# Antibody Fv designs against Actinomyces thioredoxin

Target, thioredoxin from Actinomyces: MPHCKALRGDDFEVAVAASELPVVVDFWAAWCGPCRQIAPAVEELAQEMQAQARFYKVDVDANPDIARMHGIKTIPTFLVFRGNQVVHRFGGARPKAAMRQEILRTLR

Starting antibody Fv: VH: QVQLKQSGPGLVAPSQSLSITCTVSGFSLSSRRLSWVRQPPGKGLEWLGVINIFGGKDYNSALKSRLTISKDNSKSQVFLKMNSLQSEDTARYYCASLRRARIENTYWGQGTSVTVSA VL: DVLMTQSPLSLPVSLGDQASISCRSSQSLSEEYIEDGTEWYLQKPGQSPKLLIYKASNRASGVPNRFSGSGSGTDFTLKISRVEAEDLGVYYCFQYYFYPKTFGGGTKLEIK

Structure prediction before any mutation:
Amino acid sequence: MPHCKALRGDDFEVAVAASELPVVVDFWAAWCGPCRQIAPAVEELAQEMQAQARFYKVDVDANPDIARMHGIKTIPTFLVFRGNQVVHRFGGARPKAAMRQEILRTLR
Amino acid sequence: QVQLKQSGPGLVAPSQSLSITCTVSGFSLSSRRLSWVRQPPGKGLEWLGVINIFGGKDYNSALKSRLTISKDNSKSQVFLKMNSLQSEDTARYYCASLRRARIENTYWGQGTSVTVSA
Amino acid sequence: DVLMTQSPLSLPVSLGDQASISCRSSQSLSEEYIEDGTEWYLQKPGQSPKLLIYKASNRASGVPNRFSGSGSGTDFTLKISRVEAEDLGVYYCFQYYFYPKTFGGGTKLEIK
């Protein structure tokens, strides 16, 4: 069972809002080489940081509304939610350690 | 009792900006999206845009460059701003909580009549 | 953008007649995992629009059973089995699957 779970359609707002932990959302698509390259690292982070953050992924081809509403223009892009607010975003394929640091700066 | 109460000016000079406030009660802006819709006199409904529970936004393609939707959850208020108004922007402007997912009820504000005249 | 084309634009009827209103979308609204097809709204003079039909065929709470919706793909129909005076007004179809969301141009149901 993956720790970085896929979100679909109308599940996004409900799932993210229900989380007591900060939420990290990975915006990706099947055609995106860099997205596929970092996917194992994202899953590892989701498992390692599960006490600190909840991880989801959103396929932008299946969920264009969510991508448009949040201004997702390039992928991979990560949004970090705390409560009902977007508190951080970062993009591009990065090493696992770099992604961890981006997420940690929002958890303090 | 759910209510969407609108306020804002009814008469606007050409090239100026429109600002309308929609104040909601009976539900939280943390749990429902809010949309804006307008209707020119004698014409049909035109969807303007939406703001979701996280502040994510989408807009009518033709008007996107002139529209800004924002909100303040703590005040239960959603705002519509539209720049560079022209006579064809004369319309009744509504805020609405439209149907989504398993939410069957819709709620509409009373509408704000906006006239753009010299 | 998805265009929603309603016909007719004006539908004159006598009370008791059956009425049928068509809405055609420029893209299919019934593909894959679509839970929602179209919605239908009625706007009476001086009032805000009210939801009649959602997901193409489901009546909203309090809507009489003389209203029925049908259709899939690009073609959707609203029928009123016996028109009553309270049914007069302008009917709009609405799609919210594709962005931006779009209304049809409206169909005025009026007395002959």
């Amino acid at each position: 069972m993956p720790h970085c779970k896929a979100l679909r359609g109308d599940d996004f707002e409900v799932a993210v809002a229900a989380s007591e932990l900060p939420v990290v959302v990975d915006f990706w698509a099947a055609w995106c080489g860099p997205c596929r390259q970092i996917a194992p690292a994202v899953e590892e982070l989701a498992q390692e940081m599960q006490a600190q953050a909840r991880f989801y992924k959103v396929d932008v081809d299946a969920n264009p509304d969510i991508a448009r509403m949040h201004g997702i223009k390039t992928i991979p892009t990560f949004l970090v939610f705390r409560g009902n607010q977007v508190v951080h975003r970062f993009g591009g394929a990065r090493p696992k350690a770099a992604m961890r640091q981006e997420i940690l700066r929002t958890l303090r | 009792q759910v209510q969407l109460k609108q306020s804002g000016p009814g008469l606007v000079a050409p090239s100026q900006s429109l600002s309308i406030t929609c104040t909601v009660s009976g539900f939280s802006l943390s749990s429902r999206r809010l949309s804006w819709v307008r209707q020119p006199p004698g014409k049909g409904l035109e969807w303007l845009g939406v703001i979701n529970i996280f502040g994510g936004k989408d807009y009518n393609s033709a008007l996107k460059s002139r529209l800004t939707i924002s909100k303040d959850n703590s005040k239960s208020q959603v705002f519509l701003k539209m720049n560079s108004l022209q006579s064809e922007d004369t319309a009744r402007y509504y805020c609405a909580s439209l149907r989504r997912a398993r939410i069957e009820n819709t709620y509409w504000g009373q509408g704000t009549s906006v006239t753009v005249s010299a | 953008d998805v265009l929603m084309t309603q016909s007719p634009l004006s539908l004159p009827v006598s009370l008791g007649d059956q009425a049928s209103i068509s809405c055609r979308s420029s893209q299919s609204l019934s593909e894959e995992y679509i839970e929602d097809g179209t919605e239908w709204y009625l706007q009476k003079p001086g009032q805000s629009p009210k939801l009649l039909i959602y997901k193409a065929s489901n009546r909203a709470s309090g809507v009489p059973n003389r209203f029925s919706g049908s259709g899939s793909g690009t073609d959707f129909t609203l029928k009123i089995s016996r028109v009553e005076a309270e049914d007069l007004g302008v009917y709009y179809c609405f799609q919210y699957y594709f962005y931006p969301k779009t209304f049809g141009g409206g169909t005025k149901l009026e007395i002959k």

The site is a largely helical surface where the charged target residues D10, E13, D65 and R68 flank a patch containing F12, V16, M69, H70 and F81. At the start, heavy F54 rests on that patch, heavy R33 and D58 form salt bridges with E13 and R68, and light Y99 lies against D65, R68 and M69.

Antibody residues are marked heavy or light and numbered sequentially along each chain; unmarked residues are the target's. Structures and binding effects alike are computed, not measured, and may be mistaken. Each design modifies the incumbent, the best so far, and is compared with it.

## Design 1

The heavy chain takes K to P at position 57 and D to N at 58 (CDR-H2), plus T to D at 106 (CDR-H3). The predicted effect is negative, and the starting design stays. No reliable pose emerges. N58 lacks the charge that pairs D58 with R68, and proline may distort the loop, but neither can be singled out.

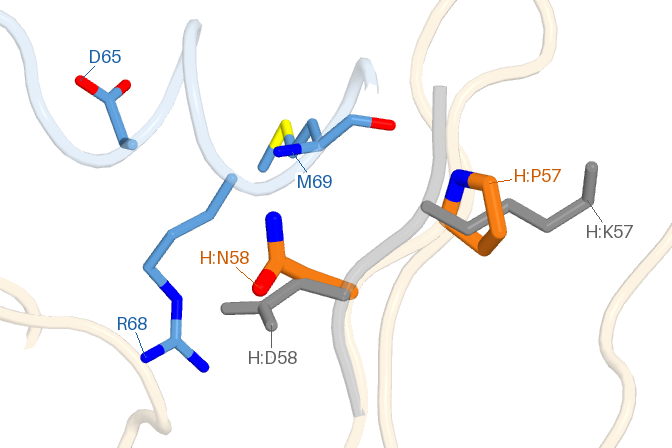
Heavy K57P and D58N overlaid on the incumbent's pose near target D65, R68 and M69, with old side chains gray, new ones orange and target residues blue. These views use one predicted model apiece and draw its polar contacts as dashes; the text follows the consensus of the predictions, so the two can differ.

## Design 2

S to K at heavy position 31 (CDR-H1) accompanies I to G at light position 34 (CDR-L1). The pair is predicted to be helpful and becomes the incumbent. Neither position holds a steady contact before or after. Heavy R100 gains a salt bridge with E13, so any benefit is probably indirect.

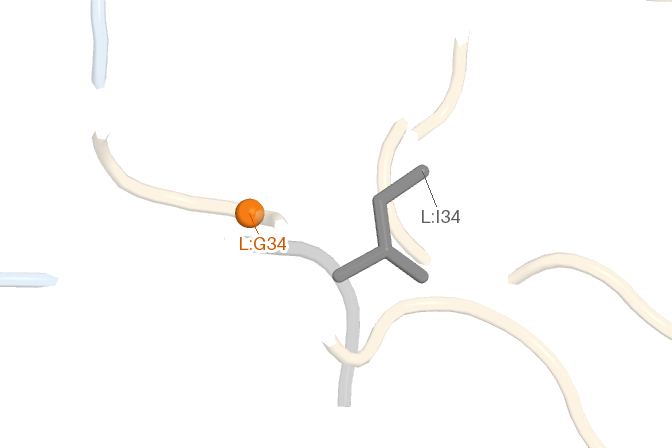
Light I34G, with no target residue close enough to draw.

## Design 3

The substitutions are D to F at heavy position 58 and E to D at light position 32 (CDR-L1). Predicted binding is much weaker, and both are dropped. The model finds no convincing pose. Light E32 has no stable contact to lose, whereas heavy D58 lies against R68 and M69, where a rigid ring may fit poorly.

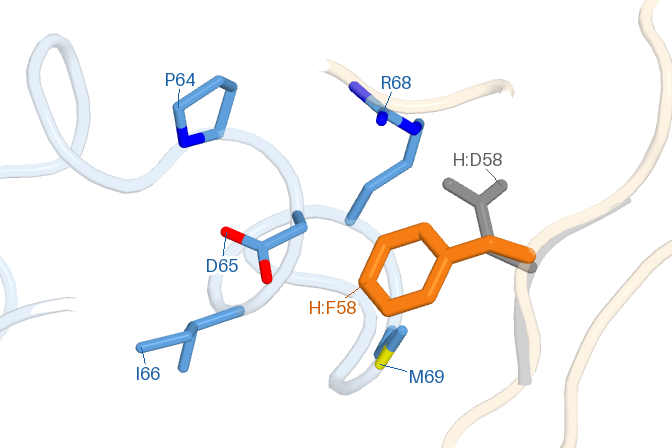
Heavy D58F overlaid on the incumbent's pose near target D65, R68 and M69.

## Design 4

This design combines G to Y at heavy position 56 (CDR-H2), R to K at heavy 102 (CDR-H3) and E to Q at light 32. It comes out ahead in the prediction, and all three carry forward.

Where glycine only grazes M69, heavy Y56 covers M69, H70 and V86, plausibly burying more nonpolar surface. Light Q32 brushes A62, light E35 pairs with R8, and light Y97 and F98 reach P64. The gain comes despite losing the salt bridges from heavy 102 to D11 and heavy R100 to E13.

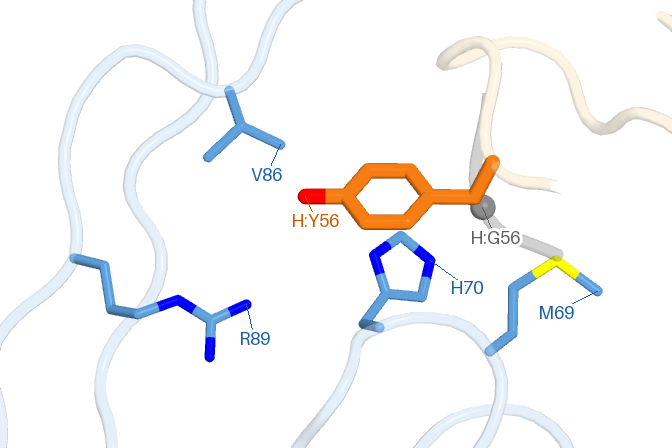
Heavy G56Y with target M69, H70, V86 and R89.

## Design 5

I to R at heavy position 53 (CDR-H2) joins R to G at heavy 99 (CDR-H3) and Y to T at light 96 (CDR-L3). The set is predicted to be strongly deleterious and is discarded. No pose is dependable. Heavy I53 sits against E13, and a longer side chain may not fit despite its complementary charge. The other two positions have only glancing contacts but could support their loops.

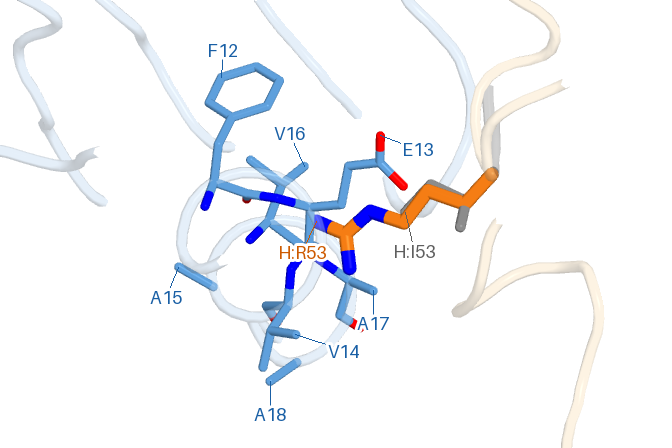
Heavy I53R overlaid on the incumbent's pose near target E13, V16 and A17.

## Design 6

Here S becomes T at heavy position 30 (CDR-H1), and E becomes D at light position 35 (CDR-L1). The pair is predicted to be neutral, so the incumbent stands. Heavy T30 still touches N84, and the shorter acid keeps its salt bridge with R8, though with less packing.

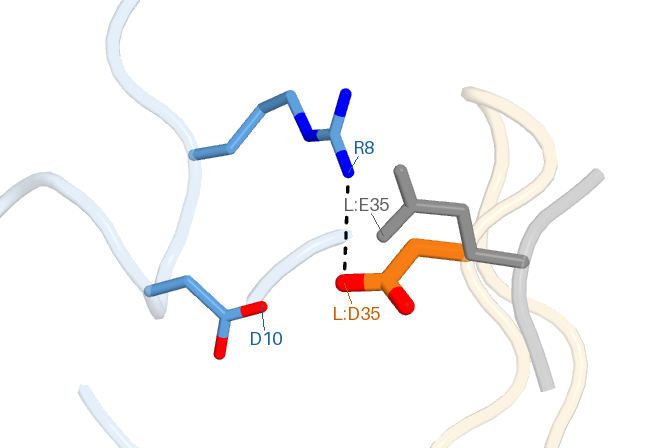
Light E35D with target R8 and D10.

## Design 7

The substitutions are F to W at heavy position 54 (CDR-H2), D to L at heavy 58 and F to Y at light 98 (CDR-L3). The design falls far behind in the prediction and is set aside. It has no trustworthy pose. Heavy F54 nestles among V16, H70, F81 and N84, which may leave no room for tryptophan. However, the R68 salt bridge and light F98's packing on P64 are also at stake.

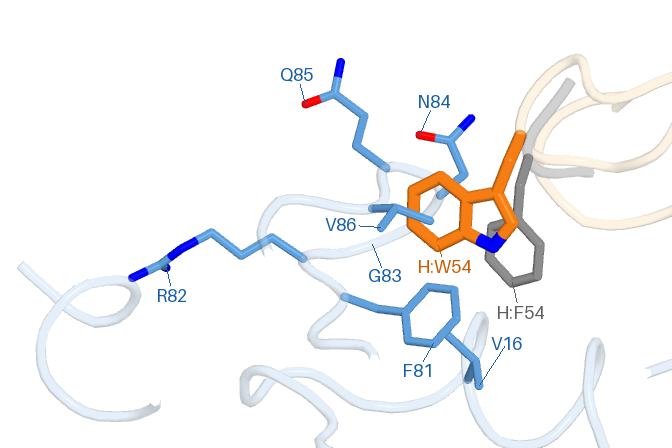
Heavy F54W overlaid on the incumbent's pose near target V16, F81 and N84.

## Design 8

Light CDR-L1 takes E to D at position 31, E to D at 35 and G to Y at 37. Predicted binding is much stronger, making this the incumbent.

Light E31 only skims R8, but D31 forms a salt bridge with it and packs against A62. Light D35 keeps its own bridge, so two carboxylates share the arginine, while light Y37 just reaches R8 and G9. Light Q32 gains a hydrogen bond to D59, and light Y97 settles on A62. Given design 6, positions 31 and 37 are the likelier contributors.

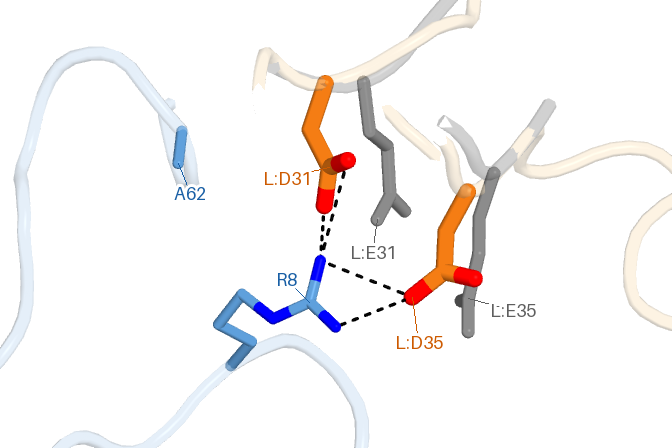
Light E31D and E35D with target R8 and A62.

## Design 9

R to F at heavy position 99 comes with D to V at light 35 and P to L at light 100 (CDR-L3). The predicted effect is strongly negative, and none is kept. Valine cannot make the salt bridge to R8, and the other two positions lose faint contacts with D10 and R68. Heavy N52's hydrogen bond to H70 also disappears, suggesting a wider disturbance.

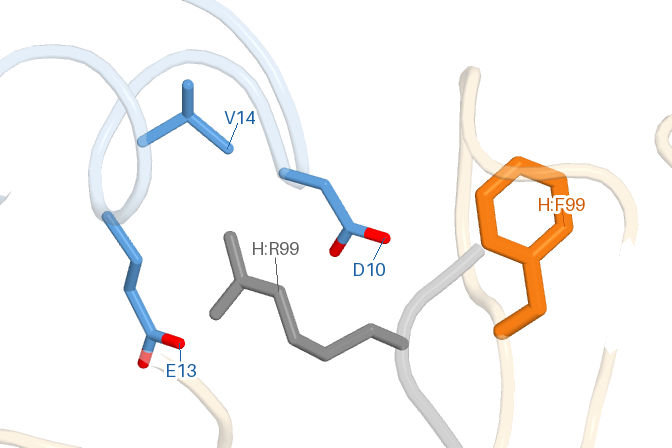
Heavy R99F with target D10, E13 and V14.

## Design 10

The only substitution is K to R at light position 101 (CDR-L3). It is predicted to be beneficial and is adopted. Both residues form a salt bridge with D65, but arginine also packs against it, probably helped by its broad, flat guanidinium group. Light Y37 gains a hydrogen bond to R8 and heavy N52 meets M69, while light Y99 stops packing on R68.

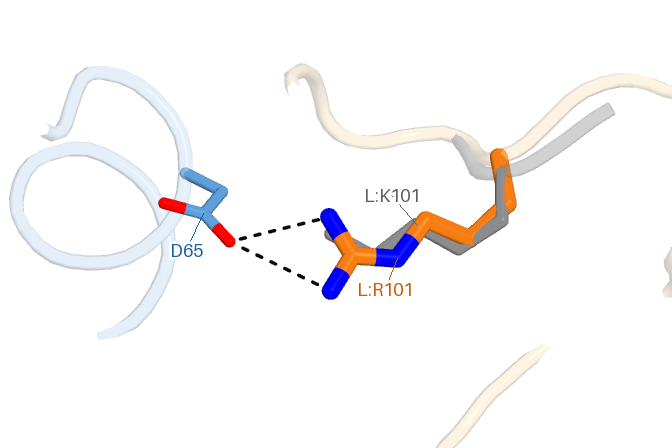
Light K101R with target D65.

## Design 11

Y changes to E at light position 33 (CDR-L1). This is predicted to be harmless but no improvement, so tyrosine stays. Either side chain lies against R8, and the added acid makes no salt bridge. Heavy F54 loses contact with F12 at no evident cost.

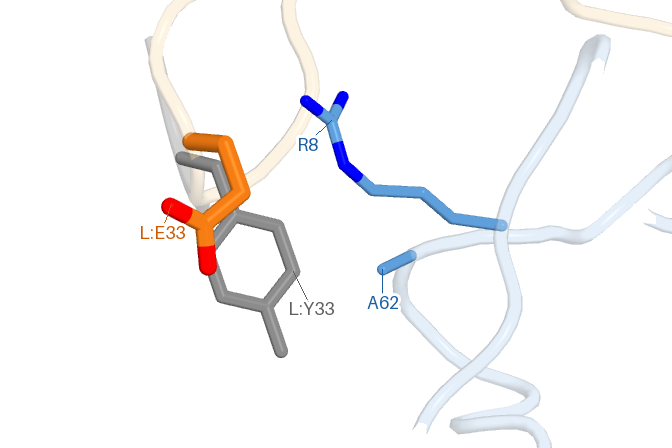
Light Y33E with target R8 and A62.

## Design 12

The light chain takes D to S at position 35, Y to A at 99 (CDR-L3) and R to K at 101. Together they are predicted to be very harmful, and the incumbent remains. Serine gives up the R8 salt bridge. Alanine keeps the backbone hydrogen bond to R68 but no longer reaches M69, and lysine loses the packing on D65. Only that last reversal is known, from design 10, to be unfavorable alone in the model.

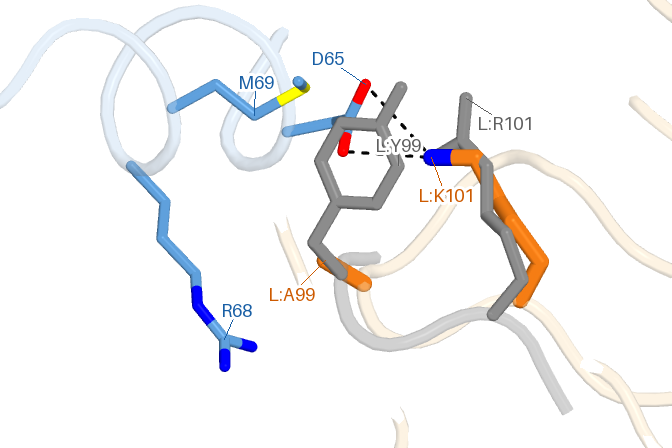
Light Y99A and R101K with target D65, R68 and M69.

## Design 13

D to M at heavy position 58 is combined with D to T at light 31 and Y to L at light 96. The design comes out level in the prediction and is not adopted.

Flexible methionine trades the R68 salt bridge for packing on R68 and M69. Light T31 keeps A62 but loses its bridge to R8, light 96 still only grazes D65, and light Y33 gains a hydrogen bond to D59. Neither lost bridge appears essential, although gains may mask losses.

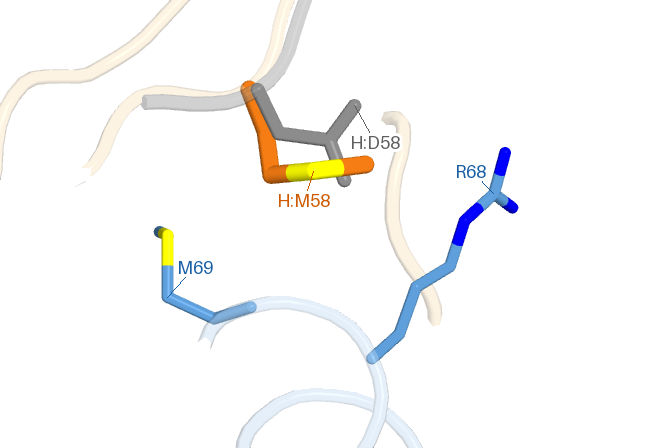
Heavy D58M with target R68 and M69.

## Design 14

Y to S at heavy position 56 accompanies Y to N at light 97 and P to M at light 100, both in CDR-L3. Predicted binding is far weaker, so all are dropped. Heavy S56 hydrogen-bonds to the M69 backbone but abandons H70 and V86. Light N97 loses tyrosine's packing on A62 and P64 and its hydrogen bonds to the D61 and A62 backbone. Light 100 stays marginal at R68, so the missing rings seem the likelier cause.

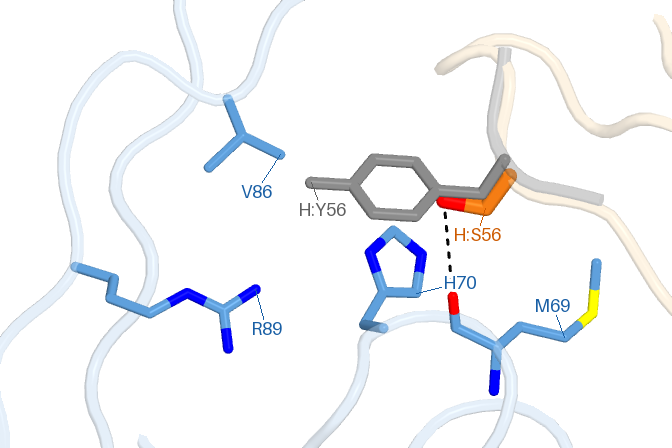
Heavy Y56S with target M69, H70, V86 and R89.

## Design 15

I becomes Y at heavy position 53, and Y becomes V at light position 97. The prediction puts this far behind the incumbent, which stays. No credible pose is found. Tyrosine may crowd E13 and A17 where isoleucine fits, and valine has neither the reach nor the hydroxyl of light Y97.

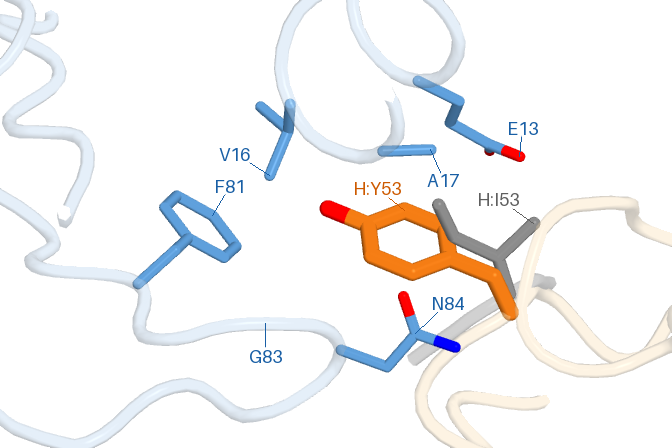
Heavy I53Y overlaid on the incumbent's pose near target E13, V16 and A17.

## Design 16

The light chain receives D to Y at position 35, Y to N at 97 and Y to W at 99. The combination is predicted to be highly deleterious and is discarded. Light W99 keeps the old contacts and adds a hydrogen bond to D65. The cost more likely lies with light Y35, which touches R8 without a salt bridge, and light N97, which again loses the D61 to P64 stretch.

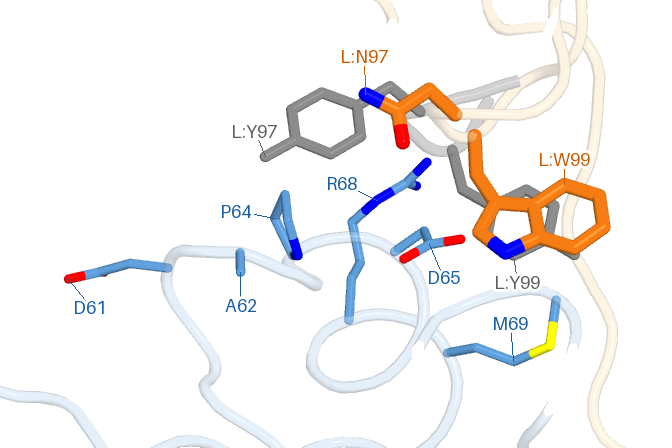
Light Y99W and Y97N with target D61, A62, P64, D65, R68 and M69.

## What the predictions favor

Design 10 is the best overall, with a confidently modelled interface and much stronger predicted binding than the start. It carries heavy K31, Y56 and K102, and light D31, Q32, G34, D35, Y37 and R101.

Final sequence: VH: QVQLKQSGPGLVAPSQSLSITCTVSGFSLSKRRLSWVRQPPGKGLEWLGVINIFGYKDYNSALKSRLTISKDNSKSQVFLKMNSLQSEDTARYYCASLRRAKIENTYWGQGTSVTVSA VL: DVLMTQSPLSLPVSLGDQASISCRSSQSLSDQYGDDYTEWYLQKPGQSPKLLIYKASNRASGVPNRFSGSGSGTDFTLKISRVEAEDLGVYYCFQYYFYPRTFGGGTKLEIK

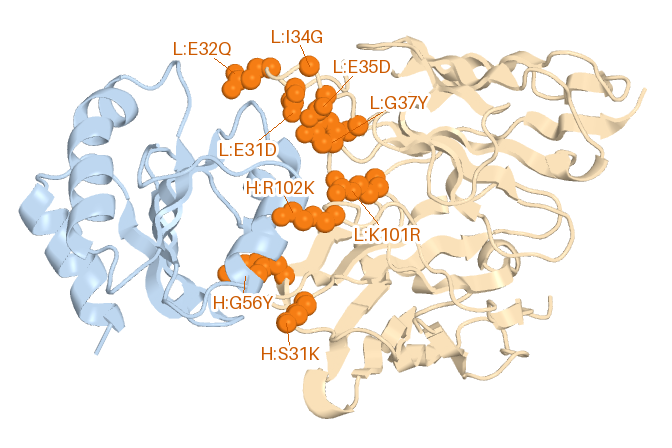
The final complex, with the target pale blue, the antibody pale orange and side chains that differ from the start as orange spheres.

The predictions favor aromatic residues across the center of the site: heavy F54 among F12, V16, H70 and F81, heavy Y56 over M69 and V86, light Y97 along D61 to P64, and light Y99 on D65 and M69. Around them, they favor complementary charges: an acid at light 35 for R8, supported by light D31, arginine at light 101 for D65, and heavy R33 for D10 and E13. Light 33 tolerates glutamate, and heavy 58 accommodates aspartate or, in one combination, methionine against R68.

The predictions argue against removing the charge at light 35, shrinking heavy Y56 or light Y97, enlarging heavy I53 or F54, and replacing heavy R99 or light P100. These cautions all come from combined substitutions, so the share of each remains uncertain.